User: What surface does this antibody Fv cover on its target, a putative zinc ribbon domain-containing protein from bacteria?

Target: MNCESCAIPMPKPEDHGAGDITNKYCKFCAPDGNLRNREEVRQGWIKALMRWEKISIQEAEKKVDEAMPKMPAWRDS

Starting binder: VH: EVQLVESGGGLVQPGGSLRLSCAASGFTFGIYAVHWVRQSPGKGLEWVARIEQSSGDTRYADSVKGRFTISADTSKNTAYLQMNSLRAEDTAIYYCSRGDPFLEDIFDYWGQGTLVTVSS VL: DIQMTQSPILLSASVGDRVTITCRASQDVHSFLAWYQQRTNGSPRLLIYSVSTLQSGVPSRFSGSRSGTDFTLTISSLQPEDEADYYCQQDLDDTPTFGAGTKVEIK

Computed backbone of the complex, before any changes:
């Protein structure tokens, strides 16, 4: 199962928001179980891609801005 | 209820050592990063070190690399800064601060600070 | 390292005045900019992160904005308790850096 906000895989209960395996959002996007606001998710996702993929901020912003509007959490809001 | 309390500051001669402690309460300590930030007369605020507790990853400012070591003991809700080979320019108030594990280097809560004076 | 240049160094204003503090980054830091307040004998306090998002408990008279590499902190109606030093801070790269600060005094 993947986070419906940022697409990160959530194979274990602790990967889900508030450790709740029924939560559609990950521990980063919903640390207390409730989804963070859009700008917080955007900022955190950009920083995570820069770190994990070792890419520039320009590349990370482009990837996030292309992917984020397609995610279930963000595509209709 | 989030609290960070620094201790261990004092007067030390150049070349000496000190160990600072940061006691945390009011939040789940082990999921947050801990930072040390110092403030000196005339220099303002300067980031010193970070520990990401879940991975154990550390980062240091170039000015302290090789001399300072940041660590954390999650069972005691305490972070530490071991400062070796101290210099006059290390004289400052040392703050510990909390970092969100996702937003990283935003310092949302700060302790009261502990003064370190390096003087002959 | 990314240098953060604040202006003015010292600002003297009356209660009720609109106060503007500027911070310039030496390179593009996008939205990764925060503002802190430090009152005399106090610790720094987070006011604003991500350019314009108010931290919980911060009065709405504080606001932030960006134009390219120039960032602005505004206090819409200065209050006595706003007498403090103000710092900007970038959090884009692996070495967070602060501006030198702006002292706001009540005259």
């Amino acid at each position: 199962m993947n986070c419906e906000s940022c697409a990160i895989p959530m194979p274990k209960p602790e990967d889900h928001g508030a450790g709740d395996i029924t939560n559609k959002y990950c521990k980063f996007c919903a640390p207390d179980g409730n989804l963070r606001n859009r700008e917080e998710v955007r900022q955190g996702w950009i920083k995570a891609l820069m770190r994990w993929e070792k890419i520039s901020i320009q590349e990370a912003e482009k990837k996030v801005d292309e992917a984020m509007p397609k995610m279930p959490a963000w595509r209709d809001s | 209820e989030v609290q960070l309390v620094e201790s261990g500051g004092g007067l030390v001669q150049p070349g000496g050592s000190l160990r600072l402690s940061c006691a945390a309460s009011g939040f789940t300590f082990g999921i947050y990063a801990v930072h040390w930030v110092r403030q000196s007369p005339g220099k303002g605020l300067e980031w010193v070190a970070r520990i990401e507790q879940s991975s154990g990853d550390t980062r240091y400012a170039d000015s302290v690399k090789g001399r300072f070591t940041i660590s954390a003991d999650t069972s005691k809700n305490t972070a530490y800064l071991q400062m070796n080979s101290l210099r006059a320019e290390d004289t400052a108030i040392y703050y510990c601060s909390r970092g969100d594990p996702f937003l990283e280097d935003i310092f949302d809560y700060w302790g009261q600070g502990t003064l370190v004076t390096v003087s002959s | 390292d990314i240098q953060m240049t604040q202006s003015p160094i010292l600002l003297s204003a009356s209660v009720g005045d609109r106060v503007t503090i500027t911070c310039r980054a030496s390179q593009d830091v996008h939205s990764f900019l925060a503002w802190y307040q430090q009152r005399t004998n106090g610790s720094p306090r987070l006011l604003i992160y991500s350019v314009s998002t108010l931290q919980s408990g911060v009065p709405s008279r504080f606001s932030g904005s960006r134009s390219g590499t120039d960032f602005t902190l505004t206090i819409s109606s200065l209050q006595p308790e706003d007498e403090a030093d103000y710092y900007c801070q970038q959090d884009l790269d692996d070495t967070p850096t602060f501006g030198a600060g702006t002292k706001v005094e009540i005259k």

Expert: It covers a mostly helical face, from target Glu40 to Arg51 and across to Ile57, plus the loop residues Phe28 and Arg36. All structures and binding outcomes here are computed rather than measured.

Numbering is sequential along each chain. Binder residues carry VH or VL, and unlabelled residues are the target's. Each round starts from the parent sequence, the best design so far.

User: VH Leu103 touches Glu40 and Gln43, and VL Phe32 touches Gln43, Ile46, Lys47 and Ile57. VH Ile31 and VL Thr53 have no stable contacts. Are VH p.Ile31Phe and p.Leu103Tyr with VL p.Phe32Tyr and p.Thr53Ile worth keeping?

Expert: Yes, predicted binding improves, and this becomes the parent sequence. VH Tyr103 hydrogen-bonds to the Glu40 backbone, and VL Tyr32 to Gln43. VH Phe31 reaches Glu14, Ala18 and Gly19, while VL Ile53 meets Glu40. Broader packing and new hydrogen bonds probably help, but no single mutation can take the credit.

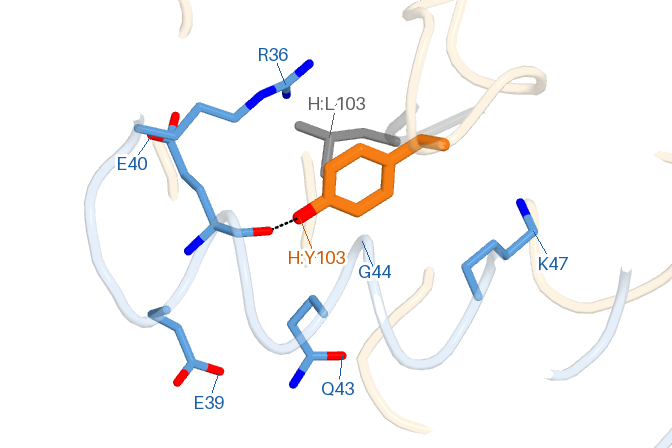
VH p.Leu103Tyr near Glu40, Gln43 and Lys47, with the old side chain gray, the new one orange and target residues blue. Here and below, any dashes link polar atoms that lie close in one sampled model; the text goes by what most predictions agree on, which may be fewer bonds.

User: VL Ser50 grazes Gln43, and VL Ile53 rests on Glu40. After VL p.Ser50Arg and p.Ile53Arg, does binding go down?

Expert: Yes, predicted binding falls sharply. No reliable pose emerges, so contacts cannot explain it. Two long, positive side chains so close together may crowd or repel each other.

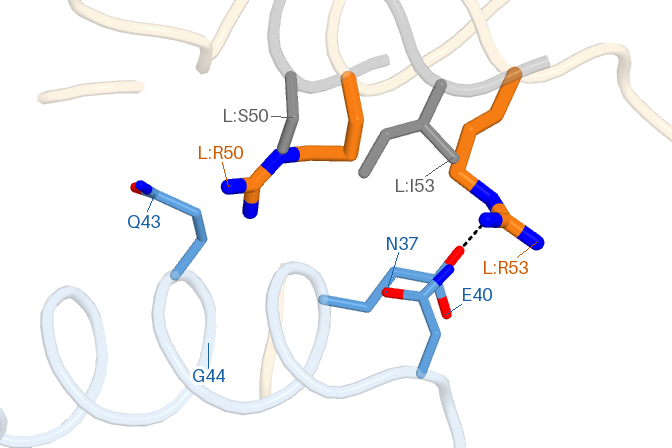
VL p.Ser50Arg and p.Ile53Arg with Asn37, Glu40 and Gln43.

User: VH Phe102 nestles among Phe28, Cys29, Arg36, Val41, Gly44, Trp45 and Ala48, while VH Pro101 skims Phe28 and its surroundings. VH Tyr103 and VL Tyr32 hydrogen-bond to the helix. Is binding better with VH p.Pro101Trp, p.Phe102Ser and p.Tyr103Lys plus VL p.Tyr32Asn?

Expert: No, it is predicted to be far worse, and the binder cannot be placed with confidence. Removing three contacting rings probably strips away packing, and losing the proline may loosen CDR-H3.

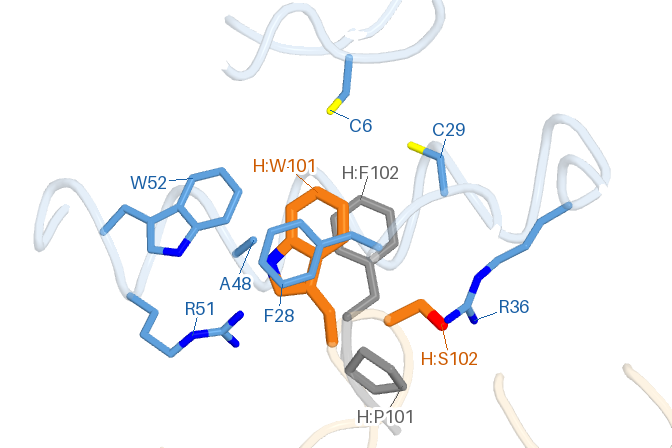
VH p.Phe102Ser and p.Pro101Trp, laid onto the parent's pose beside Phe28, Cys29 and Arg51.

User: VH Glu104 forms a salt bridge with Arg51, and VL His30 leans on Ile57. Are VH p.Glu104Ile and VL p.His30Arg likely to hurt?

Expert: No, they are predicted to help, and both join the parent sequence. VH Ile104 still lies against Arg51, while VL Arg30 keeps Ile57 and gains a salt bridge with Glu61. The new charge pair may offset the lost one, with isoleucine suiting the nonpolar stem of Arg51.

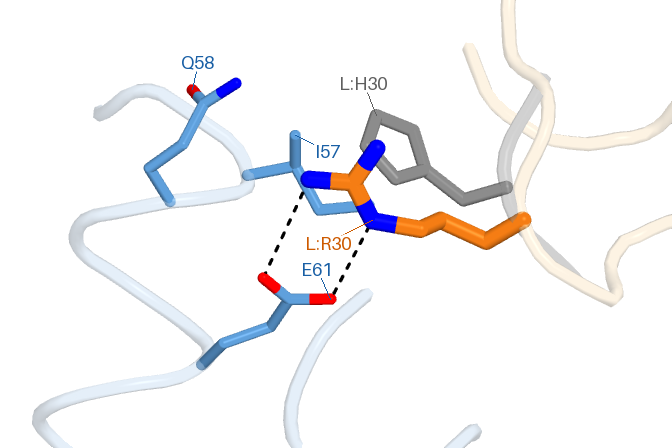
VL p.His30Arg beside Ile57, Gln58 and Glu61.

User: VL Asp94 only brushes Arg51. State how VL p.Asp94Gln alters the interaction.

Expert: The modelled interaction is essentially unaltered, so the parent sequence stays. Glutamine settles against Arg51, but this extra contact apparently brings no net benefit.

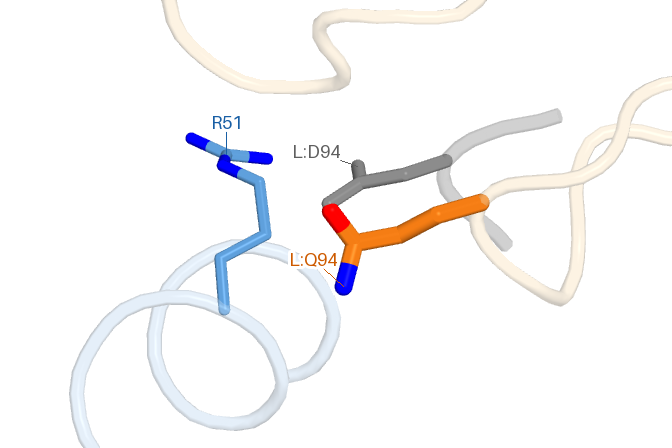
VL p.Asp94Gln beside Arg51.

User: VH Phe102 fills the pocket around Phe28 and Trp45, and VH Tyr103 bonds to the Glu40 backbone. VL Asp91 pairs with Lys47, and VL Leu92 touches Ile57. Would VH p.Phe102Asp and p.Tyr103Phe with VL p.Asp91Leu and p.Leu92Ile be worth adopting?

Expert: No, predicted binding declines. VH Asp102 gains a salt bridge with Arg36 but leaves much of the pocket untouched. VH Phe103 keeps only Gln43, VL Leu91 loses the charge pairing, and VL Ile92 still meets Ile57. The new bridge probably cannot repay those losses.

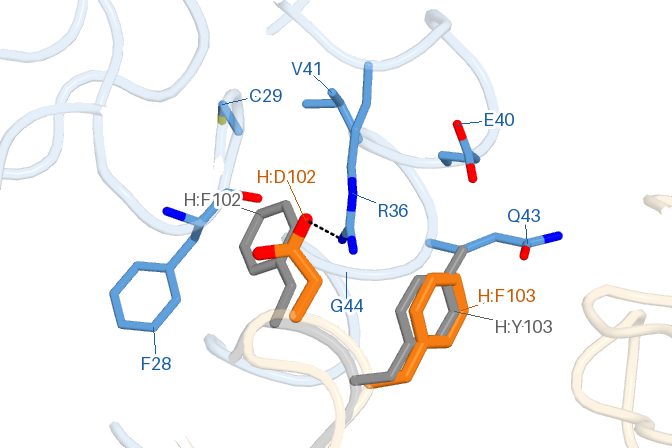
VH p.Phe102Asp and p.Tyr103Phe with Phe28, Arg36 and Gln43.

User: Framework residue VL Tyr49 lies against Glu40 and hydrogen-bonds to it. Does binding drop after VL p.Tyr49Asn?

Expert: No, predicted binding rises, and the mutation is carried forward. Asparagine hardly reaches Glu40, VL Ile53 picks up Asn37, and VH Asp105 loses a salt bridge with Lys47. These contacts do not readily explain the gain, though a smaller residue may let its neighbours settle.

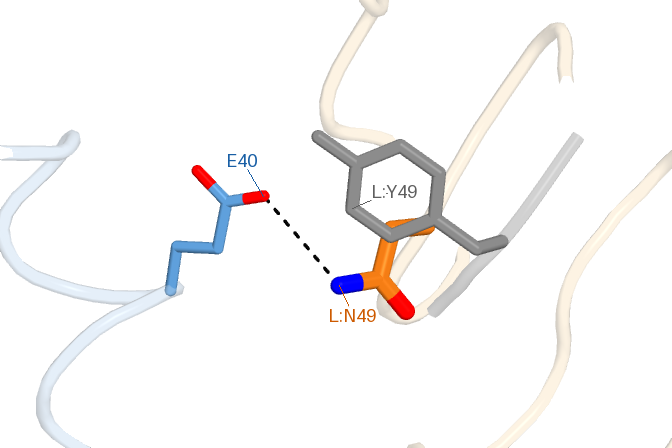
VL p.Tyr49Asn beside Glu40.

User: VH Tyr32 makes no lasting target contact. Does the binder do better with VH p.Tyr32Lys?

Expert: No, predicted binding is worse. Lysine finds no stable partner either, and VL Ile53 loses Asn37. The cause is unclear and may be indirect, such as weaker support for the binder's loops.

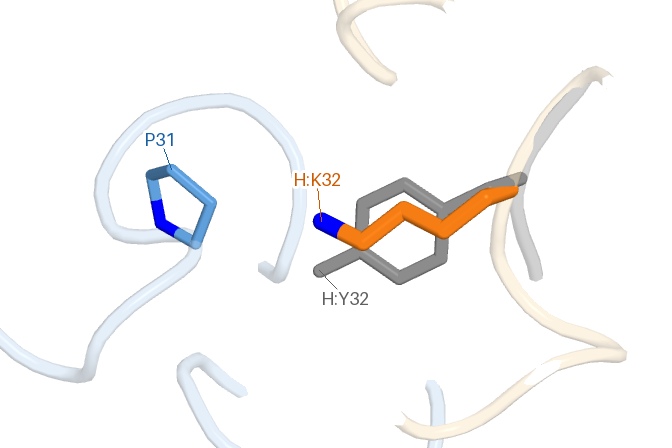
VH p.Tyr32Lys with target Pro31.

User: VH Ile104 touches Arg51, VL Tyr32 bonds to Gln43, VL Ser50 grazes it, and VL Ile53 meets Asn37. Would VH p.Ile104Tyr with VL p.Tyr32Met, p.Ser50His and p.Ile53Phe hurt?

Expert: Yes, the predicted damage is large. VL His50 contacts Gln43 and VL Phe53 spreads over Asn37, Glu39 and Glu40, but VH Tyr104 and VL Met32 scarcely engage the target. VH Tyr103 also loses contacts, suggesting that the new shapes fit the helix poorly.

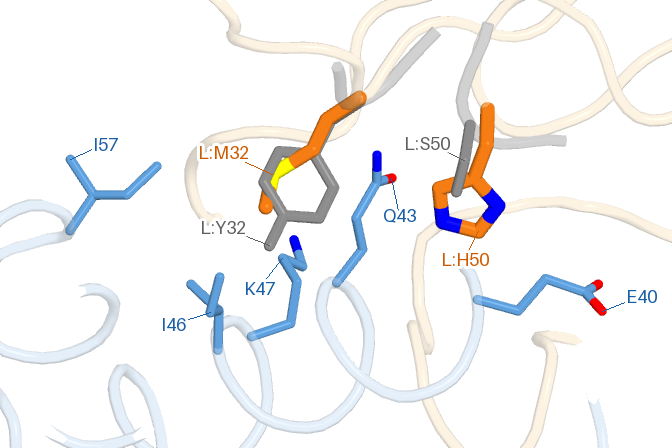
VL p.Tyr32Met and p.Ser50His with Gln43, Ile46 and Lys47.

User: VH Asp100 forms a salt bridge with Arg36. VL Asn49 skims Glu40, and VL Leu92 skims Lys47 and Ile57. State the effect of VH p.Asp100Ile with VL p.Asn49Arg and p.Leu92Tyr.

Expert: The computed interaction is greatly diminished. VL Arg49 pairs with Glu40 and VL Tyr92 rests on Ile57, but the Arg36 bridge disappears and VH Phe102 loses Val41. That bridge may help hold CDR-H3 in place.

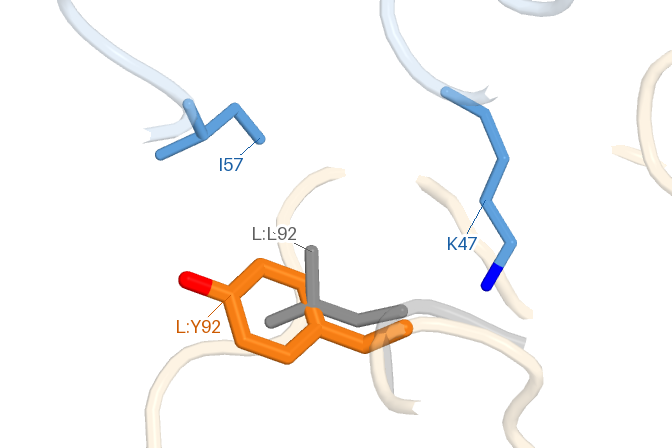
VL p.Leu92Tyr beside Lys47 and Ile57.

User: VL Arg30 touches Ile57 and pairs with Glu61, while VL Leu92 sits at the fringe of Lys47 and Ile57. Are VL p.Arg30Thr and p.Leu92Glu worth keeping?

Expert: No, binding is expected to decline. VL Thr30 retains Ile57 without the salt bridge, and VL Glu92 makes no steady contact. Losing the attraction to Glu61 is a plausible cause, although neither mutation is tested alone.

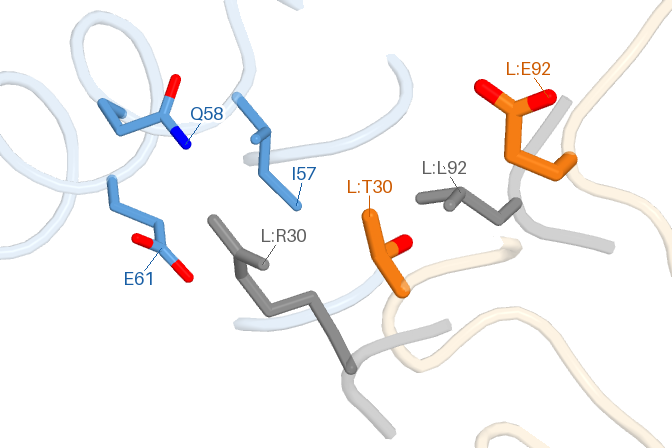
VL p.Arg30Thr and p.Leu92Glu with Ile57, Gln58 and Glu61.

User: With VH Asp100 paired to Arg36 and VL Leu92 just reaching Lys47 and Ile57, does binding go down after VH p.Asp100Phe and VL p.Leu92Tyr?

Expert: Yes, steeply in the prediction. VH Phe100 lies against Arg36 and Glu40, and VL Tyr92 hydrogen-bonds to Gln58, but the pose shifts and VH Phe102 loses Cys29 and Val41. This again suggests an anchoring role for the aspartate, though both rounds also share VL Tyr92.

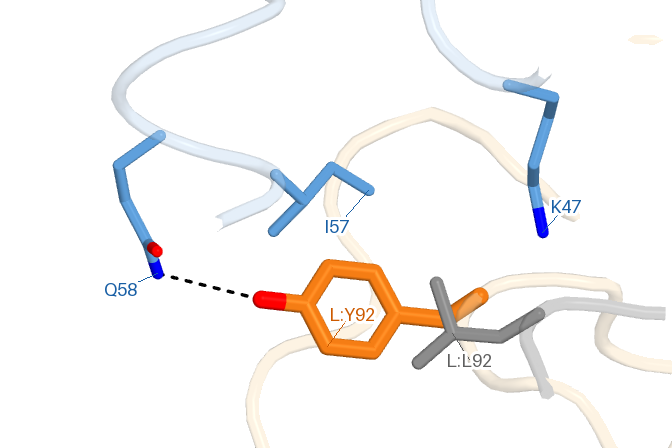
VL p.Leu92Tyr with Lys47, Ile57 and Gln58.

User: VH Phe31 touches Glu14, VH Tyr103 sits on Glu40, Gln43 and Gly44, and VL Leu92 brushes Lys47 and Ile57. Is binding better with VH p.Phe31Met and p.Tyr103Trp plus VL p.Leu92Lys?

Expert: No, it is modelled as far worse. VH Met31 moves to Lys27, and VH Trp103 covers the helix without tyrosine's hydrogen bonds. VL Tyr32 loses Gln43, perhaps displaced by the bulkier ring, while VL Lys92 brings a like charge near Lys47.

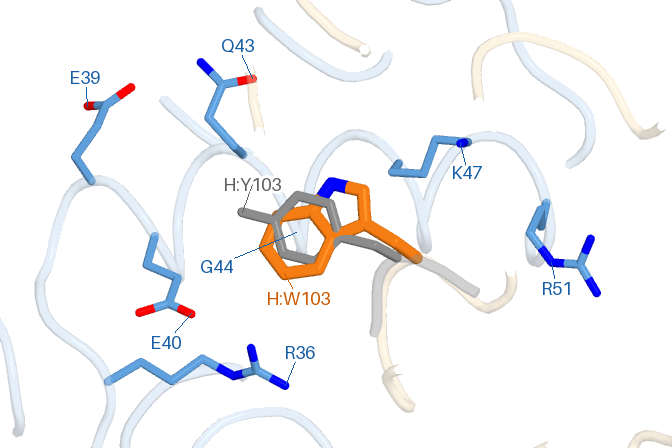
VH p.Tyr103Trp with Glu40, Gln43, Gly44 and Lys47.

User: VH Tyr103 also hydrogen-bonds to the Glu40 backbone. Is VH p.Tyr103Asp alone likely to hurt?

Expert: No, predicted binding stays about level, and the parent sequence is retained. Aspartate hydrogen-bonds to Gln43 and still touches Gly44, while VH Glu52 gains a salt bridge with Arg51. Such rearrangements may compensate for the missing ring.

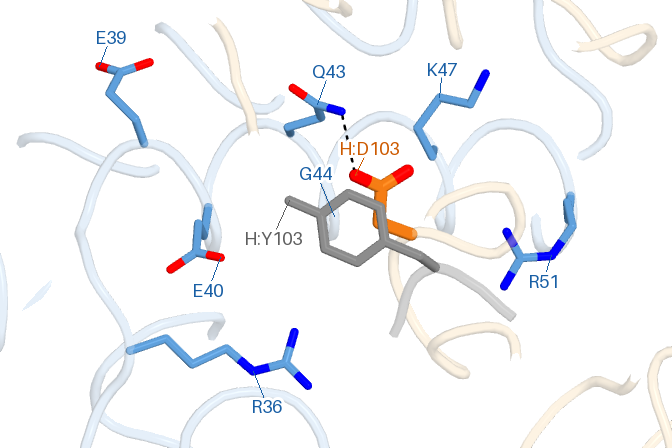
VH p.Tyr103Asp with Glu40, Gln43 and Arg51.

User: VH Phe102 occupies its pocket, and VH Ile104 leans on Arg51. State how VH p.Phe102Val and p.Ile104Gln alter the interaction.

Expert: The predicted interaction is diminished. VH Val102 reaches only Phe28, VH Gln104 turns to Gln43 and Gly44, and VH Tyr103 loses Glu40 and Gln43. Valine is hydrophobic but probably too short for this pocket.

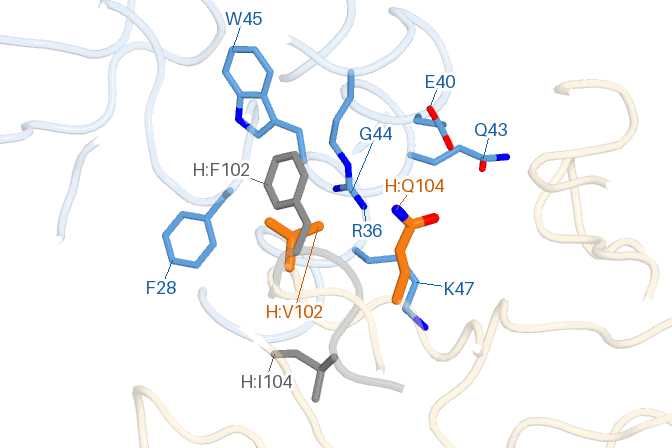
VH p.Phe102Val and p.Ile104Gln with Phe28, Gly44 and Trp45.

User: VH Asp100 pairs with Arg36, VH Ile104 touches Arg51, VL Arg30 pairs with Glu61, and VL Tyr32 bonds to Gln43. Are VH p.Asp100Asn and p.Ile104Leu with VL p.Arg30Lys and p.Tyr32Phe worth adopting?

Expert: No, predicted binding declines greatly. VL Lys30 keeps the Glu61 bridge and VL Phe32 lies against the helix, but VH Asn100 hardly meets Arg36, VH Leu104 disengages, and VL Asp91 loses its Lys47 bridge. Lost charge pairs are a likely contributor, since similar shape does not replace charge.

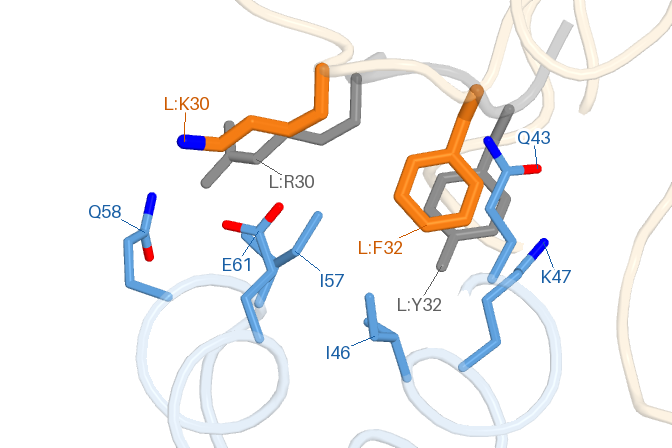
VL p.Tyr32Phe and p.Arg30Lys with Gln43, Ile57 and Glu61.

User: VL Ser31 grazes Gln43, VL Tyr32 bonds to it and touches Lys47, and VL Asp93 has no stable contact. Does binding fall after VL p.Ser31Asn, p.Tyr32Phe and p.Asp93Ser?

Expert: No, it is predicted to rise, and all three enter the parent sequence. VL Asn31 hydrogen-bonds to Glu39, VL Phe32 contacts Gln43, Ile46, Lys47 and Ile57, and VL Ser93 stays free. The new bond and nonpolar packing may outweigh tyrosine's hydrogen bonds. VL Phe32 is therefore unlikely to explain the previous round's loss by itself.

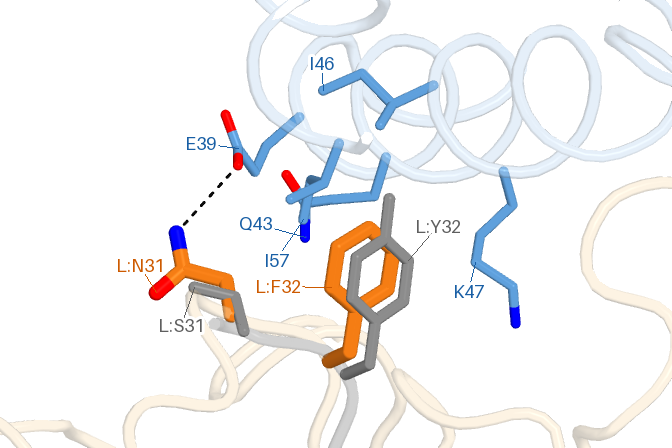
VL p.Tyr32Phe and p.Ser31Asn with Glu39, Ile46 and Ile57.

User: VL Asn49 now hydrogen-bonds to Glu40. Is binding better with the reversion VL p.Asn49Tyr?

Expert: No, predicted binding is worse, so asparagine stays. Tyrosine bonds to Glu40 and presses against it, and salt bridges form elsewhere, but VL Ile53 loses Asn37 and VL Gln55 loses its bond to Glu40. Both directions of this swap favor asparagine, perhaps because the ring hinders its neighbours.

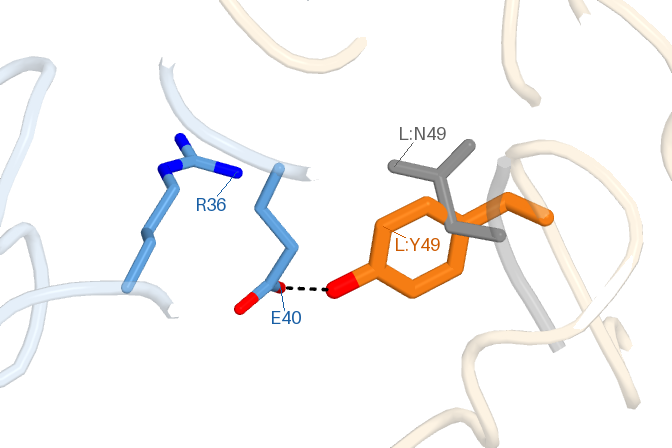
VL p.Asn49Tyr with Arg36 and Glu40.

User: Which design comes out best overall?

Expert: The best design, predicted to bind far better than the start, is: VH: EVQLVESGGGLVQPGGSLRLSCAASGFTFGFYAVHWVRQSPGKGLEWVARIEQSSGDTRYADSVKGRFTISADTSKNTAYLQMNSLRAEDTAIYYCSRGDPFYIDIFDYWGQGTLVTVSS VL: DIQMTQSPILLSASVGDRVTITCRASQDVRNFLAWYQQRTNGSPRLLINSVSILQSGVPSRFSGSRSGTDFTLTISSLQPEDEADYYCQQDLSDTPTFGAGTKVEIK

It carries VH p.Ile31Phe, p.Leu103Tyr and p.Glu104Ile, with VL p.His30Arg, p.Ser31Asn, p.Tyr49Asn, p.Thr53Ile and p.Asp93Ser. Its interface is modelled with confidence.

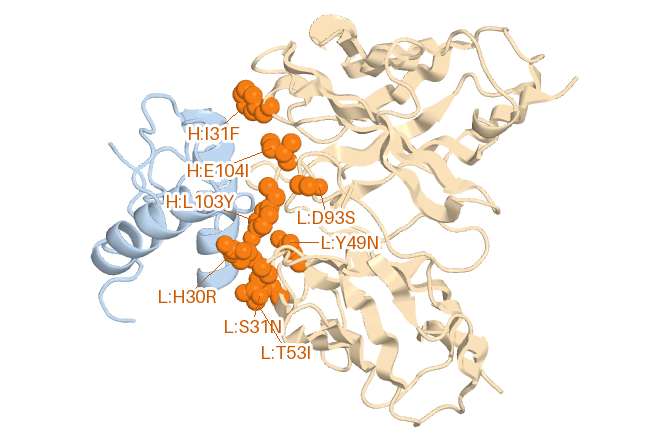
The final complex, with the target pale blue, the binder pale orange and side chains that differ from the start as orange spheres.

User: What does this target want from a binder?

Expert: The predictions favor an aromatic center flanked by matched charges. VH Phe102 fills the pocket by Phe28, Gly44 and Trp45, and a ring at VL position 32 covers Gln43 and Lys47. Around them, VH Asp100 pairs with Arg36, VL Asp91 with Lys47, and VL Arg30 with Glu61.

They also favor compact, polar VL Asn31 and VL Asn49 facing Glu39 and Glu40, with nonpolar packing from VH Phe31, VH Ile104 and VL Ile53. VH position 103 accepts tyrosine or aspartate, both of which hydrogen-bond to the helix.

They disfavor shrinking VH Phe102, neutralizing VH Asp100, putting lysine at VH position 32, and placing bulky residues at VL positions 49 and 50. Most of these preferences are inferred from grouped mutations, and the best isolated is asparagine over tyrosine at VL position 49.